Nanobody mutations at the surface of a Dam-replacing domain protein

The surface this nanobody covers is made of two helical stretches and nearby loop residues of a bacterial Dam-replacing domain protein. All structures and binding outcomes described here are a model's predictions, and none comes from an experiment.

Target sequence: MEVEKRGWTLDVLQVVQSLGKMEFTLADVYAHAGSLAKLHPHNRHVRDKIRQQLQVLRDMGLLEFLGGGSYRLP

Starting nanobody: QVQLVESGGGLVQAGGSLRLSCAASGRIGIILSMGWFRQAPGKEREFVAVVRWSGGSTDYAHSVKGRFTISRDNAKNTVYLQMNSLKPEDTAVYYCAVLVRRPGGRLELYWGQGTQVTVSS

Backbone model:
Amino acid sequence: MEVEKRGWTLDVLQVVQSLGKMEFTLADVYAHAGSLAKLHPHNRHVRDKIRQQLQVLRDMGLLEFLGGGSYRLP
Amino acid sequence: QVQLVESGGGLVQAGGSLRLSCAASGRIGIILSMGWFRQAPGKEREFVAVVRWSGGSTDYAHSVKGRFTISRDNAKNTVYLQMNSLKPEDTAVYYCAVLVRRPGGRLELYWGQGTQVTVSS
Repeated sequence: MEVEKRGWTLDVLQVVQSLGKMEFTLADVYAHAGSLAKLHPHNRHVRDKIRQQLQVLRDMGLLEFLGGGSYRLP
Repeated sequence: QVQLVESGGGLVQAGGSLRLSCAASGRIGIILSMGWFRQAPGKEREFVAVVRWSGGSTDYAHSVKGRFTISRDNAKNTVYLQMNSLKPEDTAVYYCAVLVRRPGGRLELYWGQGTQVTVSS
């Protein structure tokens, strides 16, 4: 868990909160992949990173995976 | 800013036990949950355990159920991981994480720097 990964989780969390939705899709977050890539210019696997951070947020109890690329905030 | 300080890592023989601690400090806000993740050399970080601050409910990775116990001390903003029956496959850097709600409702997640756990066969 390096410094870049810590920034990744927070940045993905901020994107999720910016959506203003109780339920959202992976596509909703992918629409912000360009912004995330600018914040993390050394990462060439932005979509994989997004999925990894959504998993962390689920593991910490913030969000629920609904299946099929759909998520819910409490 | 929230700072997380892990402690309790070290070298232990297989079958042994260790207890990890992680204390949150700084401008914490409201803690929603604290948990543990780990990363072995050459592997992706994986979830280990989480405790929700309200109500104290817990969840564990399947690989550690029955061997590891997460617990908390709300007054000290501290989470613990009791690791029993340790196996060489538990060797990893263990990272603490905290999910907090800030004034104004914003959610933030902070990571510790990690503590090494090495289990020798």

Residues are numbered sequentially along each chain, not by an antibody scheme. At the start, the binder's three CDR loops and framework Phe37 meet around target Met60, while CDR3 also lies along the target helix from Thr9 to Gln17. Each candidate is made from, and compared with, the best design so far, called the parent.

Candidate 1. Q: What do L107F and E108L in the binder's CDR3 do?
A: Predicted affinity increases, and this becomes the parent. Phe107 keeps leucine's contacts with target Leu13, Gln17 and Leu62, including a backbone hydrogen bond to Gln17. Leu108 replaces a charged side chain against target Leu10, plausibly a better hydrophobic match, though neither mutation is tested alone. Elsewhere, binder Glu44 gains a hydrogen bond to target Gln52, and binder Leu99 reaches target Met60.

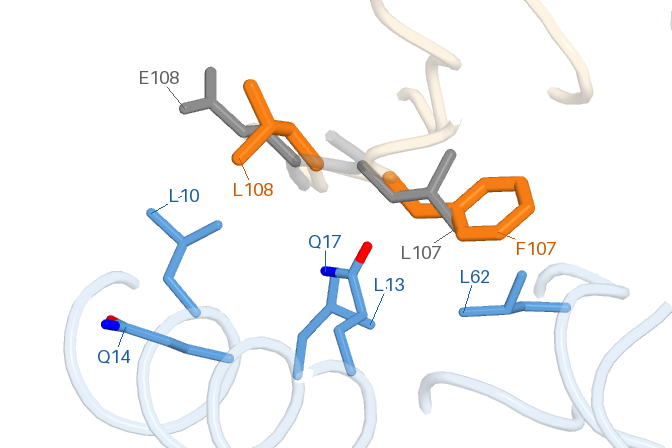
L107F and E108L, with old side chains gray, new ones orange, and target Leu10, Leu13, Gln14, Gln17 and Leu62 blue. In every panel, a dashed line is a polar contact in that particular model; the text follows the consensus of the predictions, so the two can differ.

Candidate 2. Q: How does the binder fare with M34V in CDR1 and L108V in CDR3?
A: Predicted affinity is much lower. Position 34 only grazes target Met60 with either residue. Leu108 rests against target Leu10, whereas the shorter valine merely brushes Leu10 and Leu13. Lost packing may explain the drop, but M34V could contribute.

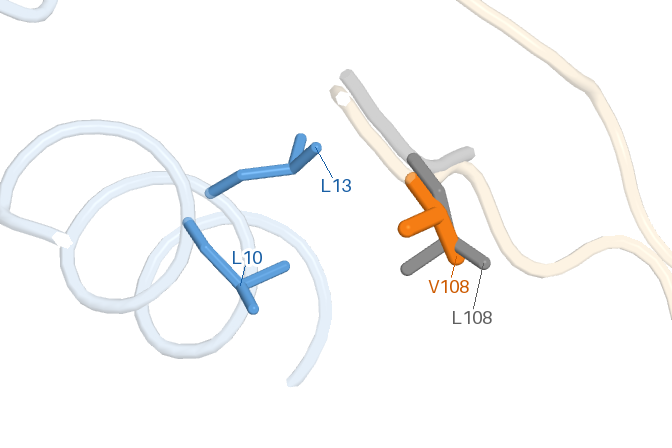
L108V beside target Leu10 and Leu13.

Candidate 3. Q: What follows from R52S in CDR2 and L109K in CDR3?
A: The candidate is far less likely to bind, by the model, which cannot place it reliably. In the parent, Arg52 skims target Gly61, and Leu109 sits against target Thr9 and Met60. Burying lysine's charge there is a plausible cause, although the two effects are not separated.

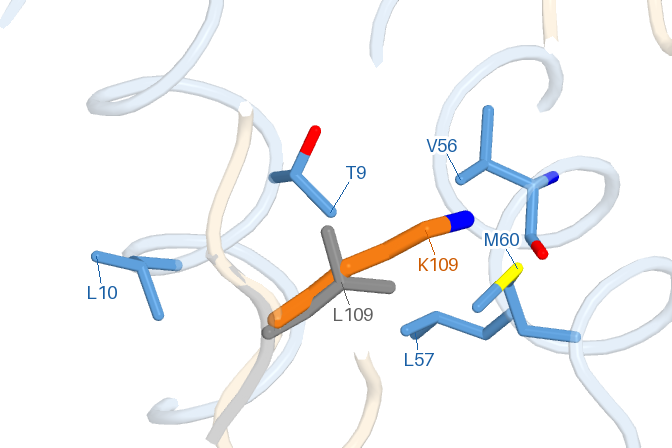
L109K overlaid on the parent's pose, with target Thr9, Val56 and Met60.

Candidate 4. Q: What does G35H in CDR1 do?
A: Predicted affinity decreases sharply. Binder Gly35 lies just within reach of target Met60, and the histidine variant has no dependable modelled position. There is probably too little room for a ring.

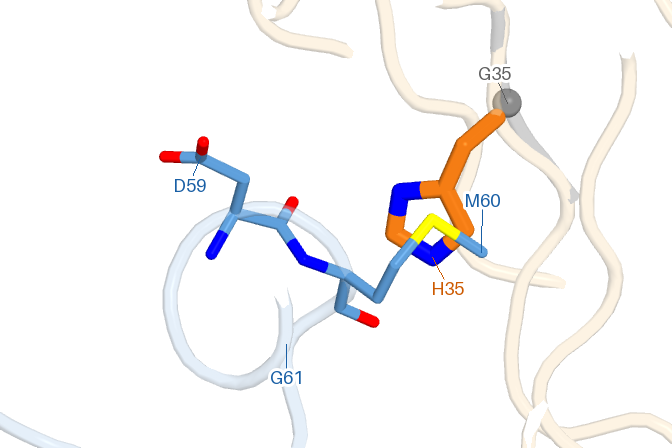
G35H overlaid on the parent's pose, with target Asp59, Met60 and Gly61.

Candidate 5. Q: How does L32Y in CDR1 fare?
A: Predicted affinity is higher, and the mutation is carried forward. Leu32 has no consistent target contact, while tyrosine lightly touches target Met60, Gly61, Leu62 and Pro74. The larger ring may help by covering this largely loop-built edge, even though binder Phe107 loses its packing against target Gln17.

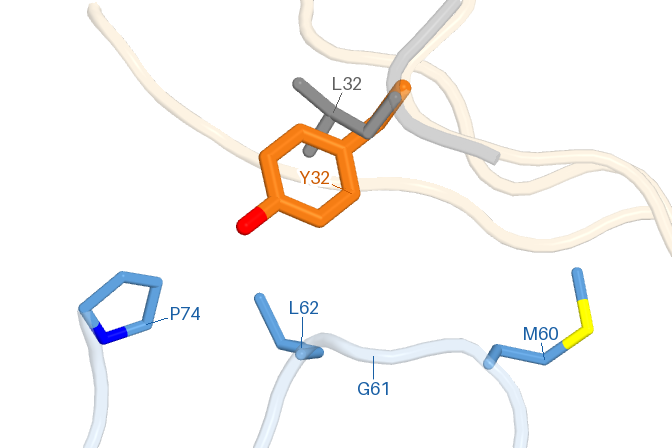
L32Y beside target Met60, Gly61, Leu62 and Pro74.

Candidate 6. Q: What is the effect of L109F in CDR3?
A: It is predicted to improve binding and joins the parent. Phenylalanine keeps leucine's contacts with target Thr9 and Met60 and adds Val56, suggesting that it fills the space between the helices better. Binder Tyr32 also gains a hydrogen bond to the backbone of target Gly61.

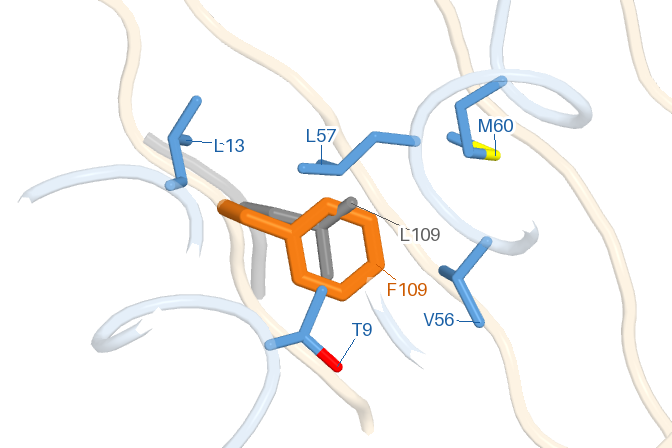
L109F among target Thr9, Leu13, Val56, Leu57 and Met60.

Candidate 7. Q: What happens with Y32V in CDR1 and L99K in CDR3?
A: Predicted affinity is far lower, and the docking becomes uncertain. Valine lacks the reach and hydroxyl of Tyr32, which bonds to target Gly61. Lysine brings charge to where Leu99 meets the hydrophobic target residues Met60 and Leu62. Either change could be responsible.

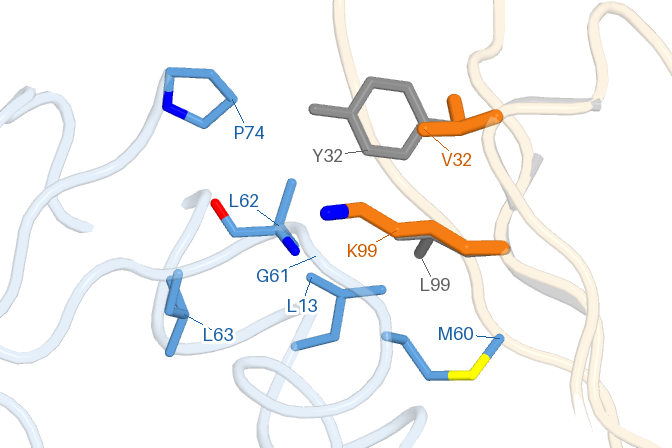
Y32V and L99K overlaid on the parent's pose, with target Met60, Gly61 and Leu62.

Candidate 8. Q: How do L99F and R106H, both in CDR3, fare?
A: Predicted affinity decreases greatly. Phe99 retains target Met60 and Leu62 and adds Leu13 and Leu57, but binder Ser33 loses its packing against Met60. His106 gives up arginine's hydrogen bond to target Gln14 and only brushes Gln17. The contacts leave the cause open, but touching more residues evidently guarantees no gain.

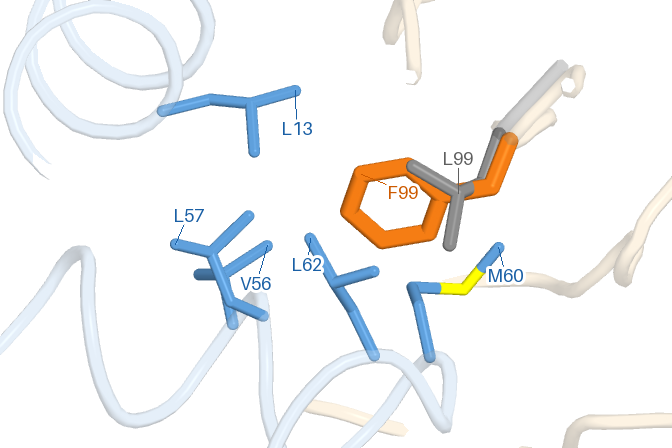
L99F among target Leu13, Val56, Leu57, Met60 and Leu62.

Candidate 9. Q: What do V50Y in CDR2 and R106Q in CDR3 do?
A: They are predicted to impair binding severely, leaving no trustworthy complex. In the parent, Val50 rests on target Met60, and Arg106 hydrogen-bonds to target Gln14. Tyrosine may crowd Met60, but this pair alone cannot show which mutation matters.

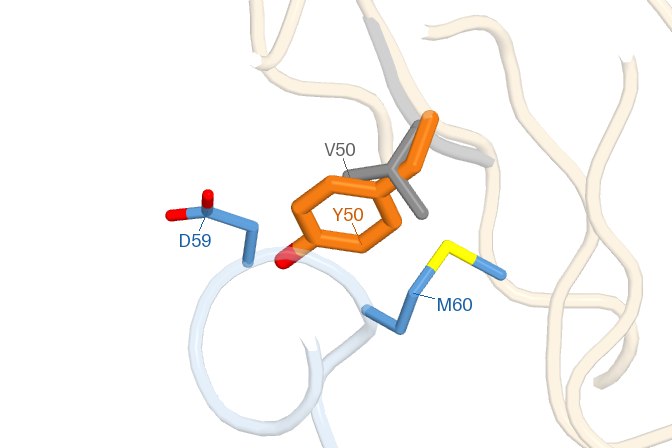
V50Y overlaid on the parent's pose, with target Asp59 and Met60.

Candidate 10. Q: What follows from R106T and L108M in CDR3?
A: Predicted affinity is about the same, so the parent stays. Thr106 trades the hydrogen bond to target Gln14 for a faint contact with Gln17. Met108 lies against target Leu10 as leucine does, suggesting that another hydrophobic side chain of sufficient reach can serve.

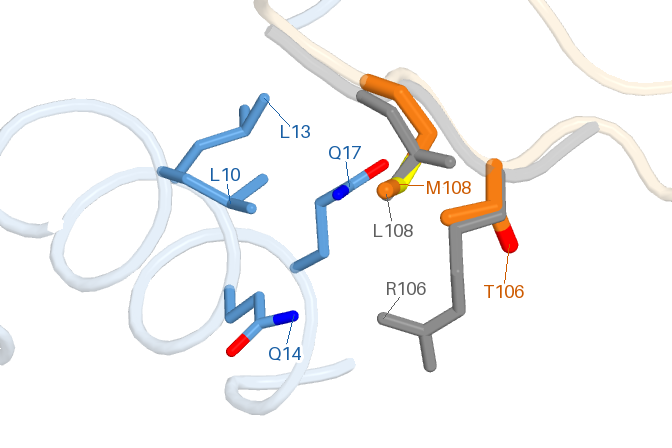
R106T and L108M beside target Leu10, Leu13, Gln14 and Gln17.

Candidate 11. Q: How does L99W in CDR3 fare?
A: By the model, this candidate is much less likely to bind, and its placement is unresolved. Tryptophan is probably too bulky for leucine's place against target Met60 and Leu62. Crowding could also account for candidate 8, which has phenylalanine here.

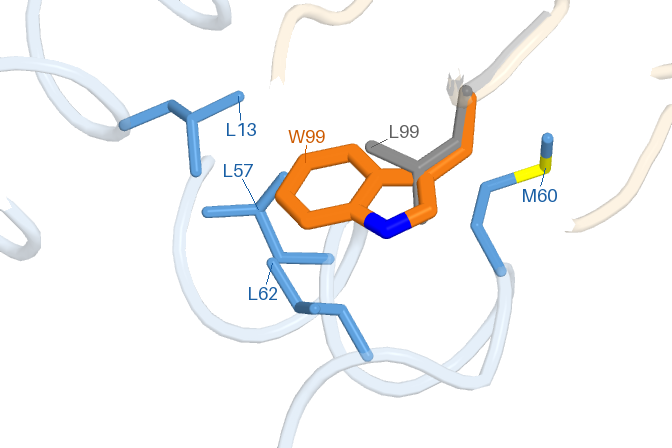
L99W overlaid on the parent's pose, with target Leu13, Leu57, Met60 and Leu62.

Candidate 12. Q: What does Y32G in CDR1 do?
A: Predicted affinity decreases steeply, with no reliable docking. Glycine removes the tyrosine that hydrogen-bonds to target Gly61 and may also loosen CDR1. The results with leucine and valine likewise fit a need for reach at this position.

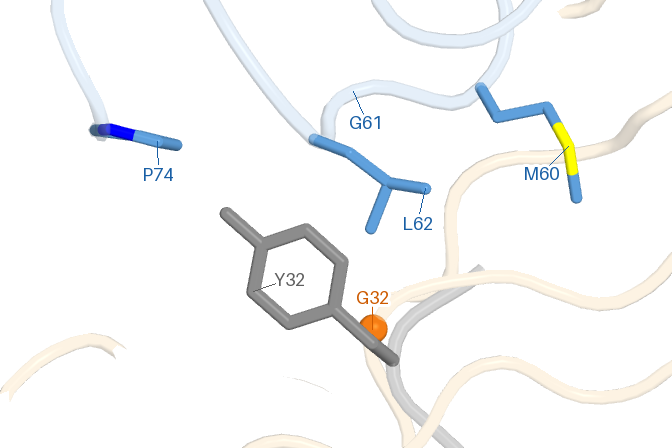
Y32G beside target Met60, Gly61, Leu62 and Pro74.

Candidate 13. Q: What is the effect of R106Q alone in CDR3?
A: Predicted affinity is essentially unchanged, and the parent is retained. Glutamine loses the hydrogen bond to target Gln14 and just grazes Gln17, so that bond appears dispensable. This points to V50Y as the damaging mutation in candidate 9.

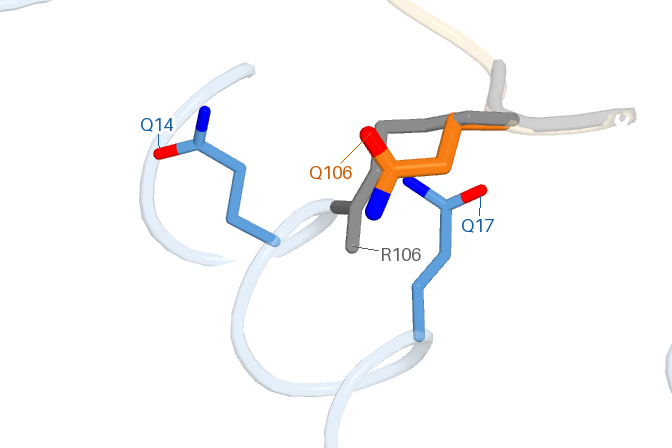
R106Q beside target Gln14 and Gln17.

Candidate 14. Q: How does F107I in CDR3 fare?
A: Predicted affinity is much lower. Isoleucine keeps the backbone hydrogen bond to target Gln17 and the contact with Leu62, but loses Leu13. Both phenylalanine and the original leucine reach Leu13, so shape seems to matter as well as hydrophobicity.

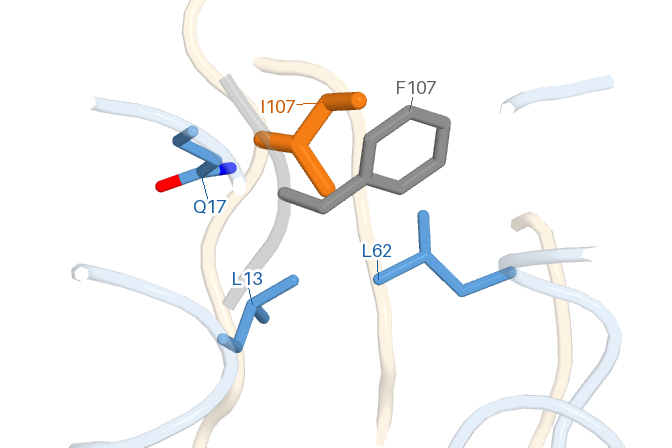
F107I beside target Leu13, Gln17 and Leu62.

Candidate 15. Q: What happens with F107N in CDR3?
A: It is predicted to impair binding greatly, and the model settles on no convincing arrangement. A small polar amide is probably a poor substitute for the ring that covers target Leu13 and Leu62.

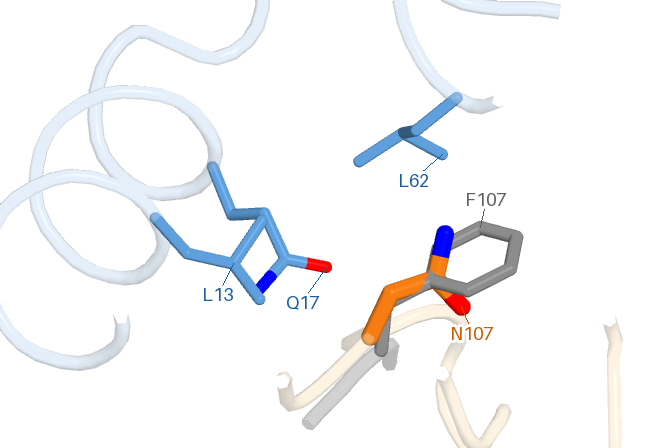
F107N overlaid on the parent's pose, with target Leu13, Gln17 and Leu62.

Candidate 16. Q: What does F107K in CDR3 do?
A: Predicted affinity is far lower, and the complex is too uncertain for its contacts to be read. Lysine is long, but it would replace phenylalanine with a charge beside target Leu13 and Leu62, where shedding water is presumably costly.

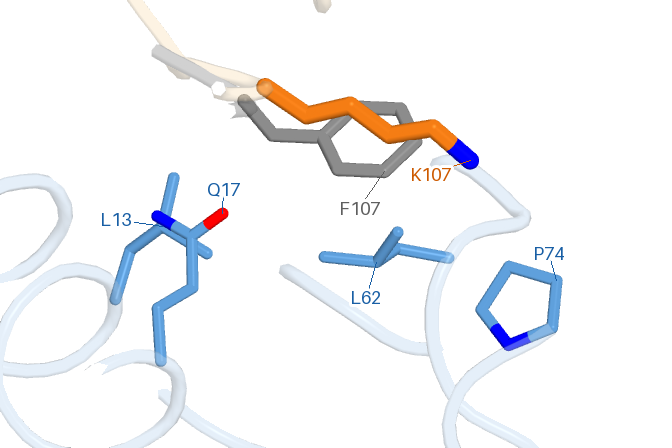
F107K overlaid on the parent's pose, with target Leu13, Gln17, Leu62 and Pro74.

Candidate 17. Q: What is the effect of F107S in CDR3?
A: The model finds this candidate far less likely to bind and cannot position it with confidence. Serine is probably too short and polar to cover target Leu13 and Leu62 as phenylalanine does.

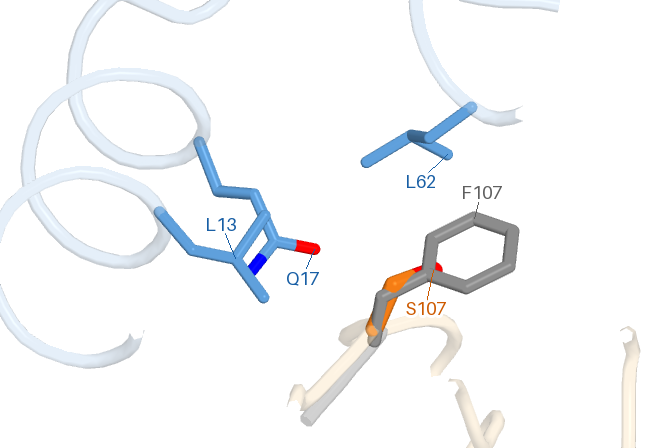
F107S overlaid on the parent's pose, with target Leu13, Gln17 and Leu62.

Candidate 18. Q: How do G35S in CDR1 and L108I in CDR3 fare?
A: Predicted affinity decreases sharply, and no clear binding arrangement emerges. Serine adds a side chain where glycine skims target Met60. Isoleucine, branched near the backbone like valine, may fit target Leu10 less well than leucine. Either or both could explain the loss.

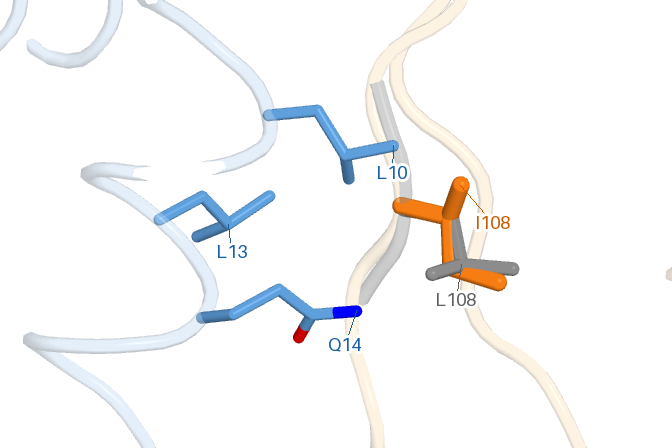
L108I overlaid on the parent's pose, with target Leu10, Leu13 and Gln14.

The best design overall is candidate 6, which carries L32Y, L107F, E108L and L109F. Its predicted affinity is far higher than that of the starting nanobody, and its interface is modelled with confidence.

Final nanobody: QVQLVESGGGLVQAGGSLRLSCAASGRIGIIYSMGWFRQAPGKEREFVAVVRWSGGSTDYAHSVKGRFTISRDNAKNTVYLQMNSLKPEDTAVYYCAVLVRRPGGRFLFYWGQGTQVTVSS

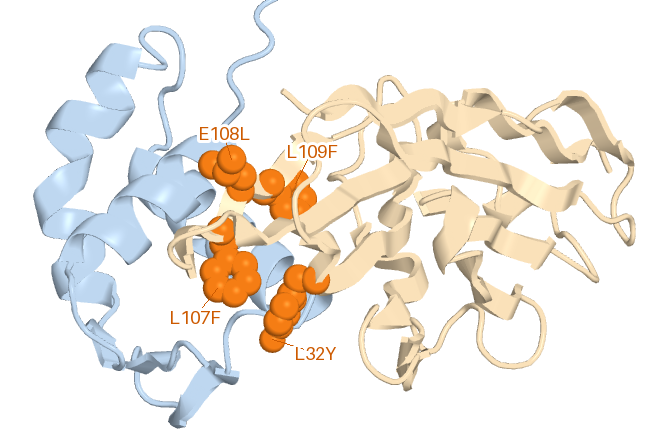
The whole final complex, with the target pale blue, the binder pale orange, and side chains that differ from the start as orange spheres.

For this target, the predictions favor closely fitted hydrophobic side chains in CDR3. These are phenylalanine at binder position 107 over target Leu13 and Leu62, phenylalanine at 109 against target Thr9, Val56 and Met60, leucine at 99 against target Met60 and Leu62, and leucine or methionine at 108 on target Leu10. In CDR1 they favor tyrosine at 32, which bonds to the backbone of target Gly61. Binder Ser33, Phe37, Phe47, Ala97 and Trp111 complete the cover around target Val56, Asp59 and Met60, though their preferences are untested.

Binder position 106 tolerates glutamine, and threonine alongside L108M. Around target Met60, the predictions favor keeping binder Gly35 and Val50 small and avoiding large rings at 99. They argue against polar or charged residues, and even isoleucine, at 107. On the weaker evidence of paired mutations, they also disfavor lysine at 99 or 109, and valine or isoleucine at 108.